# Shaping a minibinder for an ACT domain-containing protein

This site on an ACT domain-containing protein from Pseudomonadota poses a problem of mixed chemistry. Acidic and basic side chains lie close together on its helices, while nearby strands and loops offer amides, exposed backbone and patches of nonpolar surface. A binder has to satisfy all of these from a single orientation. The structures and binding effects described here all come from computation, not from experiment.

Target sequence: MHGRRSNPTAPTPPDAALCGSPVPVSDLQVLLRDMAPQRQPGRWRFVAAPSDGDLGACRPLAVFREPEGTTWLVDDHDARRLGVEDAPAHAWIMLGVYSDLQAVGLTAAVSSALAEAGIACNVVAALHHDHLFVPEADAGRALECLRRLGDDRR

Starting binder, 65 residues: SLEEEMREVIEEAARLALRGRFRDAGELANEFVEGLSEEDAKEFFRMYYPEMYRVHLELKRRAAQ

The predicted pose of the binder on its target:
């Protein structure tokens, strides 16, 4: 347990006036405790944007333009329209806590915990939240791993 | 009705979050969503996240004062 976080040598003002907690609270420790991972509905696939153009009916959740082409993140409905149901399906887990692009260490801690559990994870740190995409079969294990990560900071 | 239940859960989650109990708010929401169809879960989160964002902004406003 010790050694994954900053060393306990830095004095941090305790939140003693509010609750008298015996454990120092930092921005990262608070974010991990209050992370609130929430599995979103649907199954999600990273696929190549269609070469013949989109018919305007698809609504990709995310778009990433790479030198090799454009990557779309699509649900089952759009995957069927595009004929890409063979691509691996992922669960979308949103971290409910608001990171607001300023949460130093949150993404790293989450990614490290999932990696230690042997769970592949694709992370999109968006304007308000971190979004995780894990293989569909690992969704339950990922949620439990994240819950335990928060439990260690209660 | 289901819609009324959603509103009640969201209101309770917002009250918890406003008191700094974000983990409890998230757990309440997750327990409720567990029993929902995919379509109902989408509707719940469509209602839930705007309310949680309102609470987030309020807490930021209080901390800035």
């Amino acid at each position: 347990m010790h050694g994954r976080r900053s060393n306990p040598t830095a004095p941090t003002p305790p939140d003693a006036a509010l609750c008298g907690s015996p454990v120092p609270v930092s921005d990262l420790q608070v974010l991990l405790r209050d992370m609130a991972p929430q599995r979103q509905p649907g199954r999600w696939r990273f696929v190549a944007a269609p070469s013949d153009g989109d018919l305007g009916a698809c609504r990709p959740l995310a778009v990433f333009r790479e030198p090799e082409g454009t990557t779309w993140l699509v649900d089952d409905h759009d995957a069927r329209r595009l004929g890409v149901e063979d691509a691996p399906a992922h669960a979308w887990i949103m971290l409910g806590v608001y990171s607001d692009l300023q949460a130093v260490g949150l993404t790293a801690a989450v990614s490290s915990a999932l990696a230690e559990a042997g769970i592949a994870c694709n992370v999109v740190a968006a304007l308000h939240h971190d979004h995780l995409f894990v293989p569909e079969a690992d969704a339950g294990r990922a949620l439990e791993c994240l819950r335990r990560l928060g439990d260690d900071r209660r | 009705s289901l819609e009324e239940e959603m509103r009640e859960v969201i209101e309770e989650a917002a009250r918890l979050a406003l008191r700094g109990r974000f983990r409890d708010a998230g757990e309440l929401a997750n327990e409720f969503v567990e029993g929902l169809s995919e379509e109902d879960a989408k509707e719940f989160f469509r209602m839930y996240y705007p309310e949680m964002y309102r609470v987030h902004l309020e807490l930021k406003r209080r901390a800035a004062q």

The binder approaches with its second and third helices. On helix 2, F22 rests on target D34, R23 pairs with target D151, and N30 meets target P37 and Q38. Helix 3 runs from target P41, past Q40 and M94, to Y98 and D100. Each candidate mutates the running best, which at first is this starting design. Mutations always refer to the binder.

## 1. R19E + Y48H

R19, on helix 1, has no lasting contact with the target, and Y48, on helix 3, only grazes target Q38. The pair of mutations is predicted to boost binding and becomes the running best.

E19 stays clear of the target and H48 still grazes Q38, but binder H56 now packs against target L101. A small shift in seating or the more negative charge might help, though the mutations' shares cannot be separated.

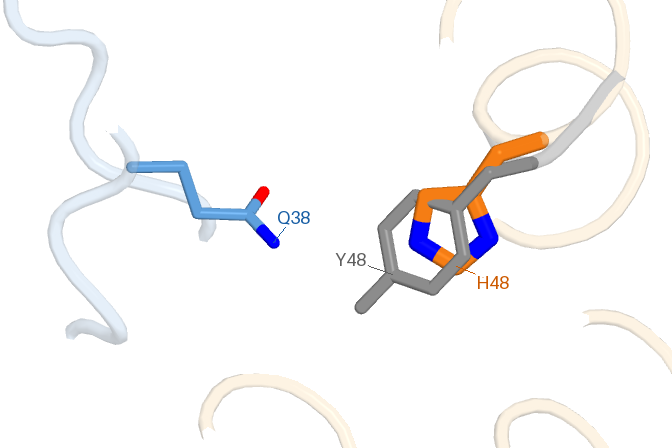
Y48H beside target Q38, with the old side chain in gray, the new one in orange and target residues in blue. Here and below, any dashes link polar atoms that lie close in one sampled model; the text counts only contacts that most of the models share.

## 2. D24E + G26A + N30D

All three positions lie on helix 2. D24 makes no steady contact, G26 brushes target A36 and Q38, and N30 hydrogen-bonds to Q38 and the backbone of P37. Predicted affinity falls sharply, and the candidate is dropped.

The model finds no reliable placement for it. Aspartate cannot donate a hydrogen bond to a backbone carbonyl as asparagine can, and alanine may crowd the space at position 26. Either could be responsible, and D24E is not cleared.

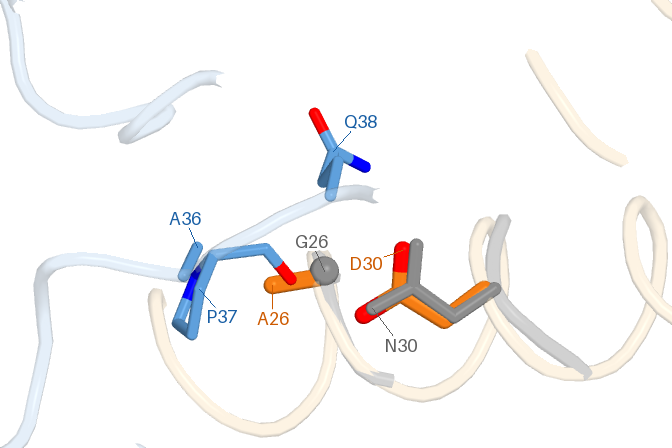
N30D and G26A near target A36, P37 and Q38, overlaid on the earlier design's pose.

## 3. Y49N + A63R

Y49, on helix 3, hydrogen-bonds to target Q38 and Q40 and packs against Q38 and M94. A63, near the helix's end, has no steady partner. This candidate is expected to be a weaker binder and is set aside.

N49 only skims target M94, Y98 and H129, and R63 skims L101. Binder F45 gains packing on Q38, apparently too little to replace the tyrosine's contacts.

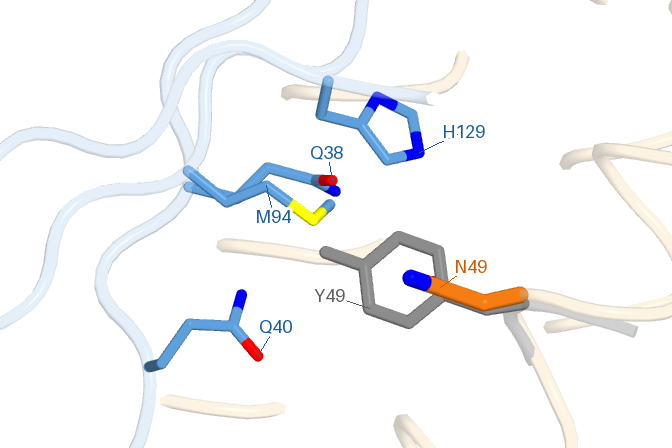
Y49N with target Q38, Q40, M94 and H129.

## 4. Y49N

Here the same tyrosine, with its hydrogen bonds to target Q38 and Q40, is replaced on its own. The modelled interaction gets weaker, so the running best stands.

The contacts of N49 and F45 repeat those of the previous candidate, showing that Y49N is costly without A63R. Asparagine can form hydrogen bonds, but it is probably too short to reach the tyrosine's partners.

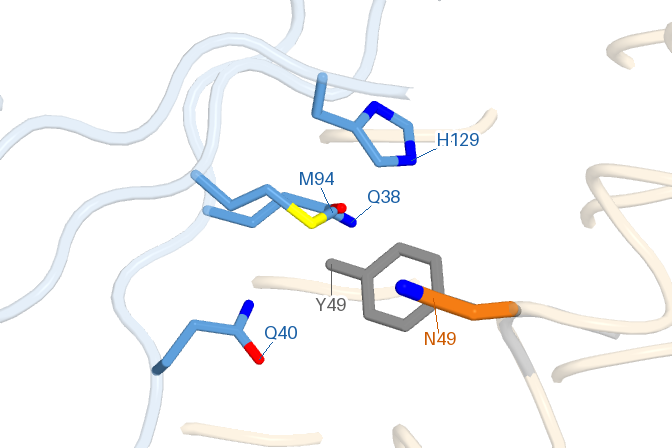
Y49N alone, shown with target Q38, Q40, M94 and H129.

## 5. E38D + R46E + Y49N

Along helix 3, E38 lightly touches target P41 and G42, R46 has no regular contact, and Y49 engages Q38, Q40 and M94. Predicted affinity rises, and all three mutations pass into the running best.

D38 packs on target P41 and hydrogen-bonds to the backbone of G42. E46 finds no partner and N49 again makes only glancing contacts, while binder F45 gains packing on Q38 and K42 loosens from P41. Since Y49N alone was unfavorable, one or both of its companions seem to outweigh or remove its cost. A mutation's value can depend on its neighbors.

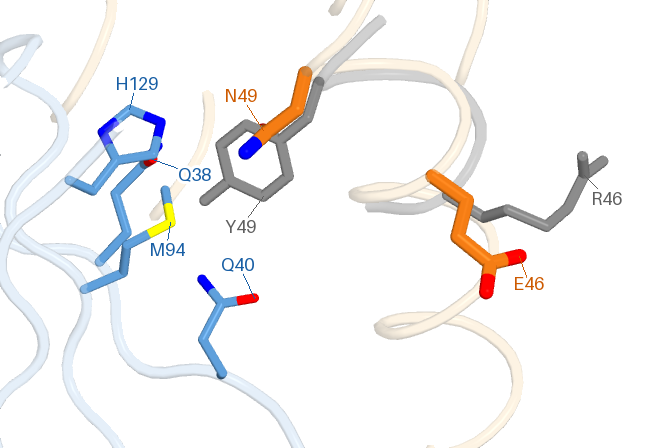
Y49N and R46E, with target Q38, Q40, M94 and H129.

## 6. K42F

Binder K42, on helix 3, now just brushes target P41. With phenylalanine there, predicted binding is essentially unchanged, and lysine is kept.

F42 does pack against P41, as aromatic rings often do with proline. An added contact, however, need not bring a net gain.

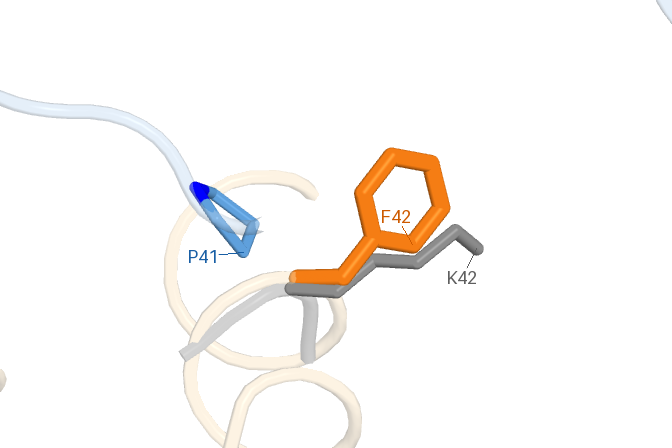
K42F beside target P41.

## 7. G20I + N30Q + K60H

G20 sits in the loop before helix 2, with no steady target contact. N30 hydrogen-bonds to the backbone of target P37 and packs on Q38, and K60, on helix 3, forms a salt bridge with target D100. By the model, this candidate is far less likely to bind, and it is discarded.

No dependable pose emerges. Isoleucine may strain a turn suited to glycine, glutamine moves the amide farther out, and mostly neutral histidine is a poor substitute in a salt bridge. Their effects cannot be told apart.

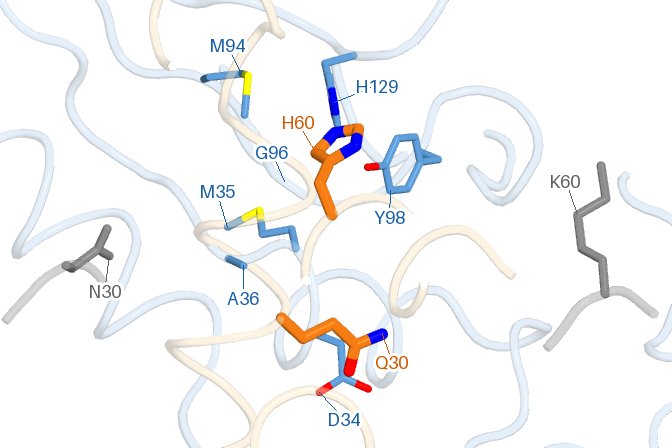
N30Q and K60H overlaid on the earlier design's pose, with target residues including D34, A36, M94 and Y98.

## 8. R23Y

R23, on helix 2, forms a salt bridge with target D151, hydrogen-bonds to the backbone of G150 and packs on R33, although it also lies near the like charge of R147. Tyrosine is predicted to diminish binding greatly and is not retained.

Y23 packs against target R147 and R154 but loses the arginine's polar links, and binder H56 slips off L101. Those links appear to be worth much more than relief from the nearby positive charge.

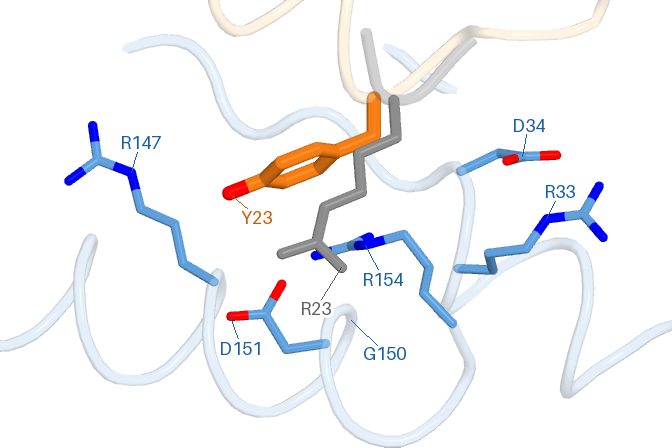
R23Y among target R33, R147, G150, D151 and R154.

## 9. K42R

This mutation keeps the positive charge of K42, which only skims target P41. The modelled interaction stays about as strong, and the running best is unchanged.

R42 grazes target P41 and D75 without forming a steady salt bridge. Lysine, phenylalanine and arginine all fare similarly, suggesting a tolerant position at the rim.

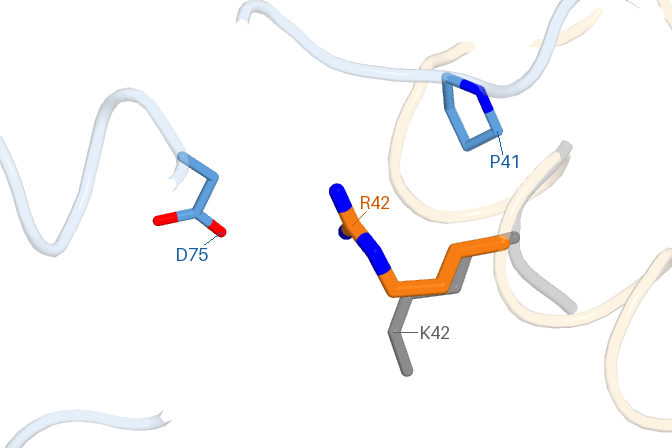
K42R near target P41 and D75.

## 10. R23E

This reverses the charge of the residue that links to target D151 and G150 and sits near R147. The result is expected to be a much weaker binder and is rejected.

The model cannot place it with confidence. Glutamate might seem a match for R147, but it would face the negative D151 and could not donate a hydrogen bond to G150. As with tyrosine, losing the arginine's polar links is the likely cost.

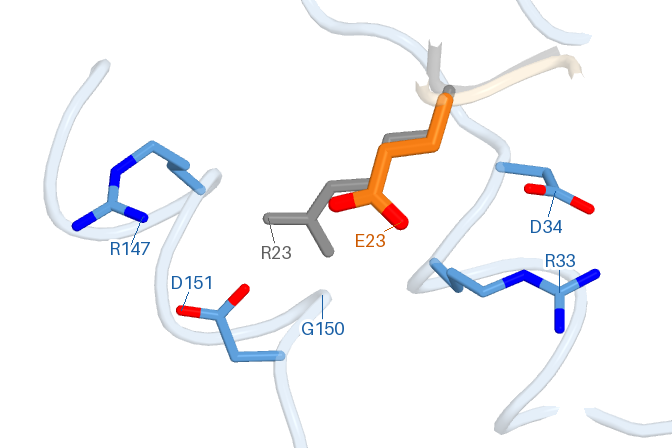
R23E overlaid on the earlier design's pose, with target R33, R147, G150 and D151.

## 11. G20L + R23P

Loop residue G20 has no lasting target contact, whereas R23 engages target R33, G150 and D151. Predicted affinity drops steeply, and neither mutation is kept.

There is no trustworthy pose to inspect. Proline removes the arginine's charge and hydrogen bonding and may distort helix 2, while leucine may disturb the preceding loop. The other replacements of R23 suggest that its loss could suffice.

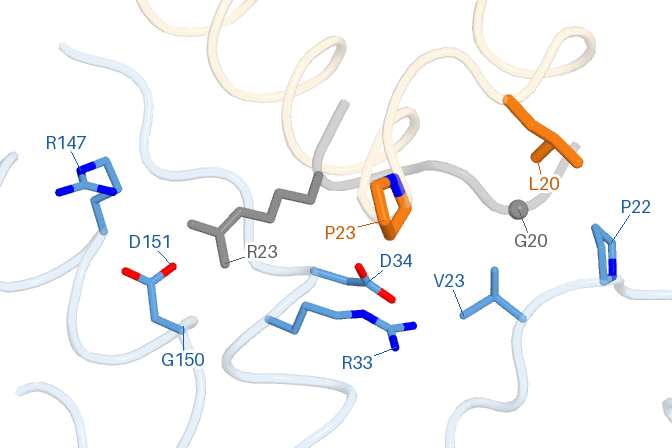
R23P and G20L overlaid on the earlier design's pose, with target residues including R33, G150 and D151.

## 12. G26Y + N49Y + A63R

G26 lies close to target A36 and Q38, N49 skims M94, Y98 and H129, and A63 has no steady partner. The model makes this combination much less likely to bind, so the running best holds.

Its placement is uncertain. Y49 and R63 each appeared in earlier complexes, which points suspicion at G26Y: a large ring may not fit where helix 2 approaches the target. That remains an inference, since position 26 is never changed alone.

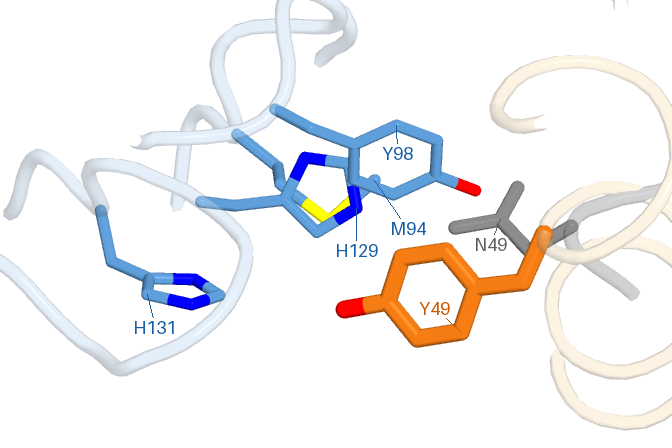
N49Y with target M94, Y98, H129 and H131.

## 13. L59M

L59, late in helix 3, makes no steady contact with the target. Methionine here is predicted to diminish binding severely, and leucine stays.

M59 has no steady contact either, though binder H56 loses its packing on target L101. The contacts do not explain so large an effect. Leucine may help support the binder's own fold.

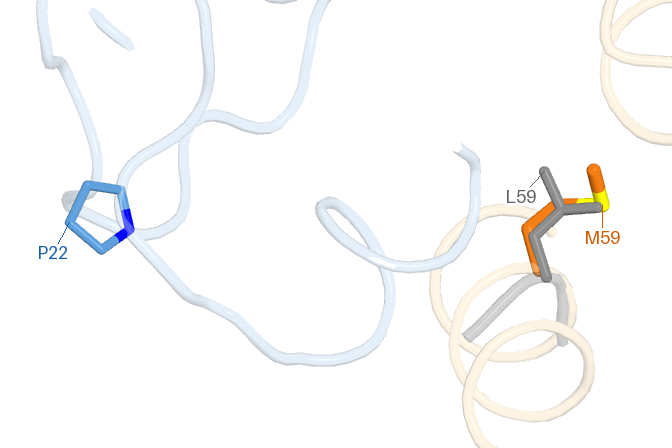
L59M with target P22.

## 14. L18F + E19H + Y53I

L18 and E19, on helix 1, do not regularly touch the target. Y53, on helix 3, packs against target Y98 and H128, and a backbone hydrogen bond also joins it to Y98. The modelled interaction gets far weaker, and the candidate goes no further.

The model offers no convincing arrangement of the two proteins. Loss of the aromatic ring is a plausible cause, but the helix 1 mutations could contribute.

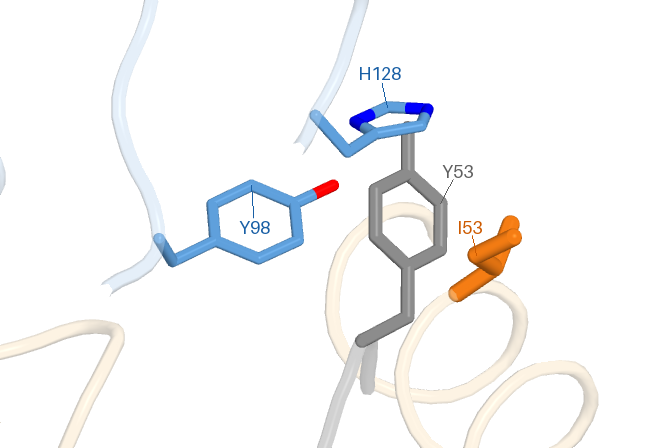
Y53I beside target Y98 and H128.

## 15. Y53L

The tyrosine lying against target Y98 and H128 now becomes leucine, with nothing else changed. Predicted affinity falls a long way, so Y53 remains.

L53 keeps the backbone hydrogen bond and both packing partners, and binder M52 gains contact with Y98. Elsewhere, however, R23 loses its bond to target G150 and H56 leaves L101. The flat ring may set the seating of the whole binder in a way leucine cannot.

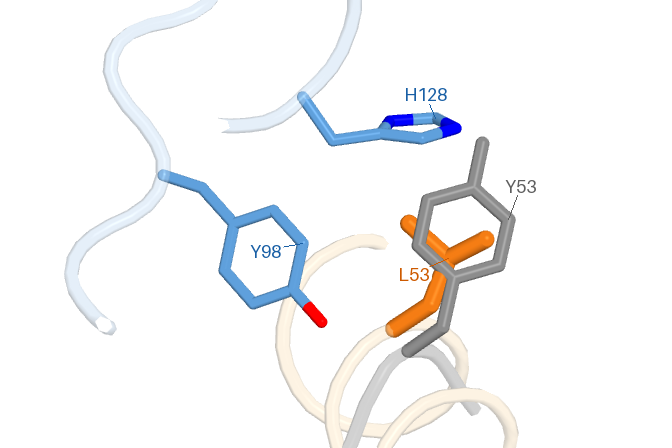
Y53L beside target Y98 and H128.

## 16. P50A

P50 lies within helix 3 and has no steady target contact. The alanine variant is expected to be a stronger binder and becomes the running best.

A50 has no steady contact either, so the benefit is presumably indirect. Proline lacks the backbone NH needed for helical hydrogen bonding, and alanine may steady the helix that carries F45, Y53 and H56.

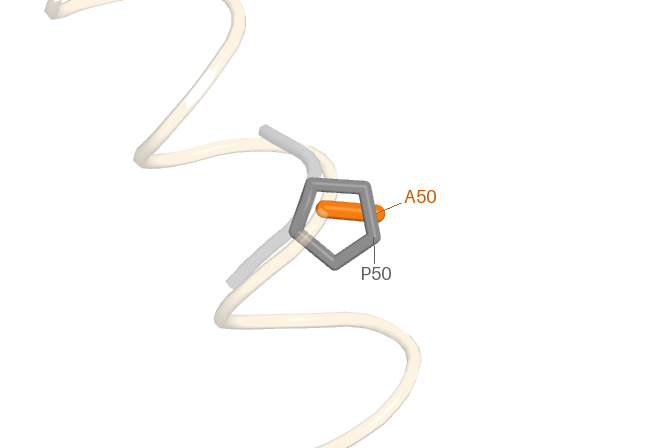
P50A, with no target residue close enough to be drawn.

## 17. Y53I

Y53 still packs on target Y98 and H128, and isoleucine is now tried there alone. By the model, the variant is far less likely to bind, and it is not adopted.

No reliable pose is found. Leucine and isoleucine are both hydrophobic, so their shared cost suggests a need for the tyrosine's size and aromatic shape. Isoleucine's branching near the backbone may also suit the helix poorly.

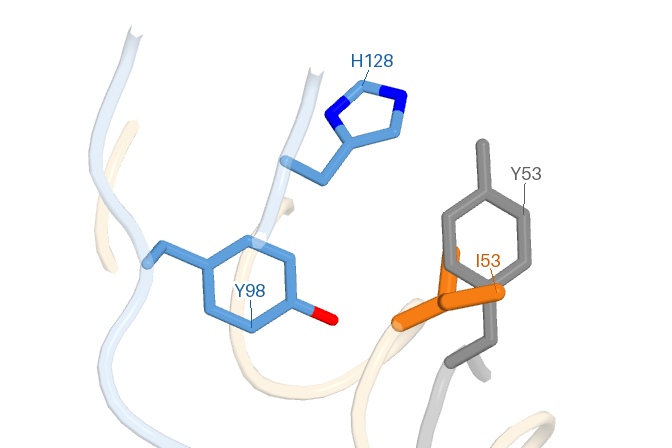
Y53I alone, shown with target Y98 and H128.

## 18. R23E + H56E

R23 retains its links to target R33, G150 and D151. H56, on helix 3, packs on target Y98 and L101 and hydrogen-bonds to D100. Together the mutations are predicted to diminish binding drastically, and both are left out.

The binder has no well-defined placement. Each glutamate would face a target aspartate, making repulsion likely. R23E was already very costly alone, so the separate effect of H56E is unknown.

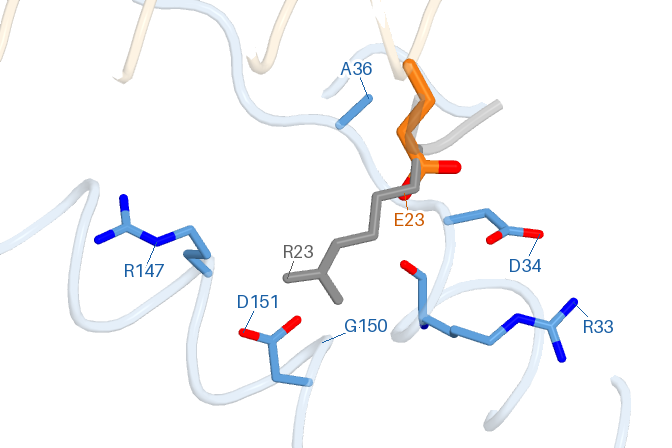
R23E with target R33, R147, G150 and D151.

## What the target wants from a binder

The best design overall is candidate 16, which carries R19E + E38D + R46E + Y48H + Y49N + P50A. It is predicted to bind much more strongly than the starting design, with a confidently modelled interface.

Final binder: SLEEEMREVIEEAARLALEGRFRDAGELANEFVEGLSDEDAKEFFEMHNAEMYRVHLELKRRAAQ

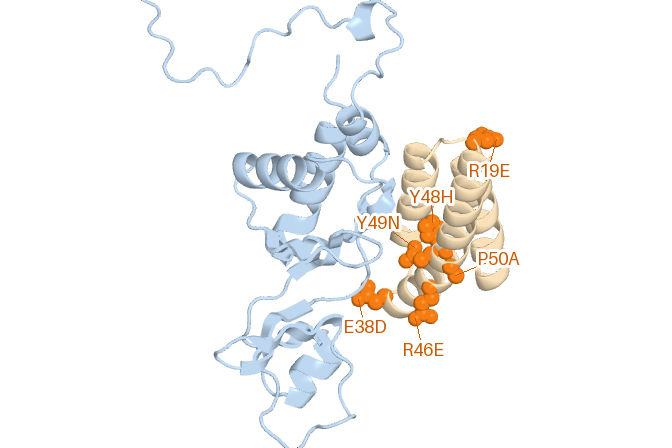
The final complex, with the target in pale blue, the binder in pale orange and side chains that differ from the start as orange spheres.

The predictions most clearly favor keeping two binder residues. Position 23 suits arginine, whose long, positive side chain reaches target D151 and the G150 backbone. Position 53 suits tyrosine, whose ring lies against target Y98 and H128.

Other contacts support the modelled interface, though their individual worth is not isolated. On helix 2, F22 packs on target D34, acidic E27 pairs with R147, and the N30 amide bonds to the P37 backbone. On helix 3, D38, A41 and F45 surround target P41, with the F45 ring also covering Q38 and Q40. H56 packs on target Y98 and L101 and hydrogen-bonds to D100, which also pairs with the positive K60.

Away from these contacts, the predictions favor alanine over proline at binder position 50 and leucine over methionine at 59, while position 42 tolerates varied side chains. They argue against removing the positive charge at 23, putting aliphatic residues at 53, or introducing Y49N without its accompanying mutations. Replacing G20, G26 or N30 also looks risky, although that evidence comes only from combinations.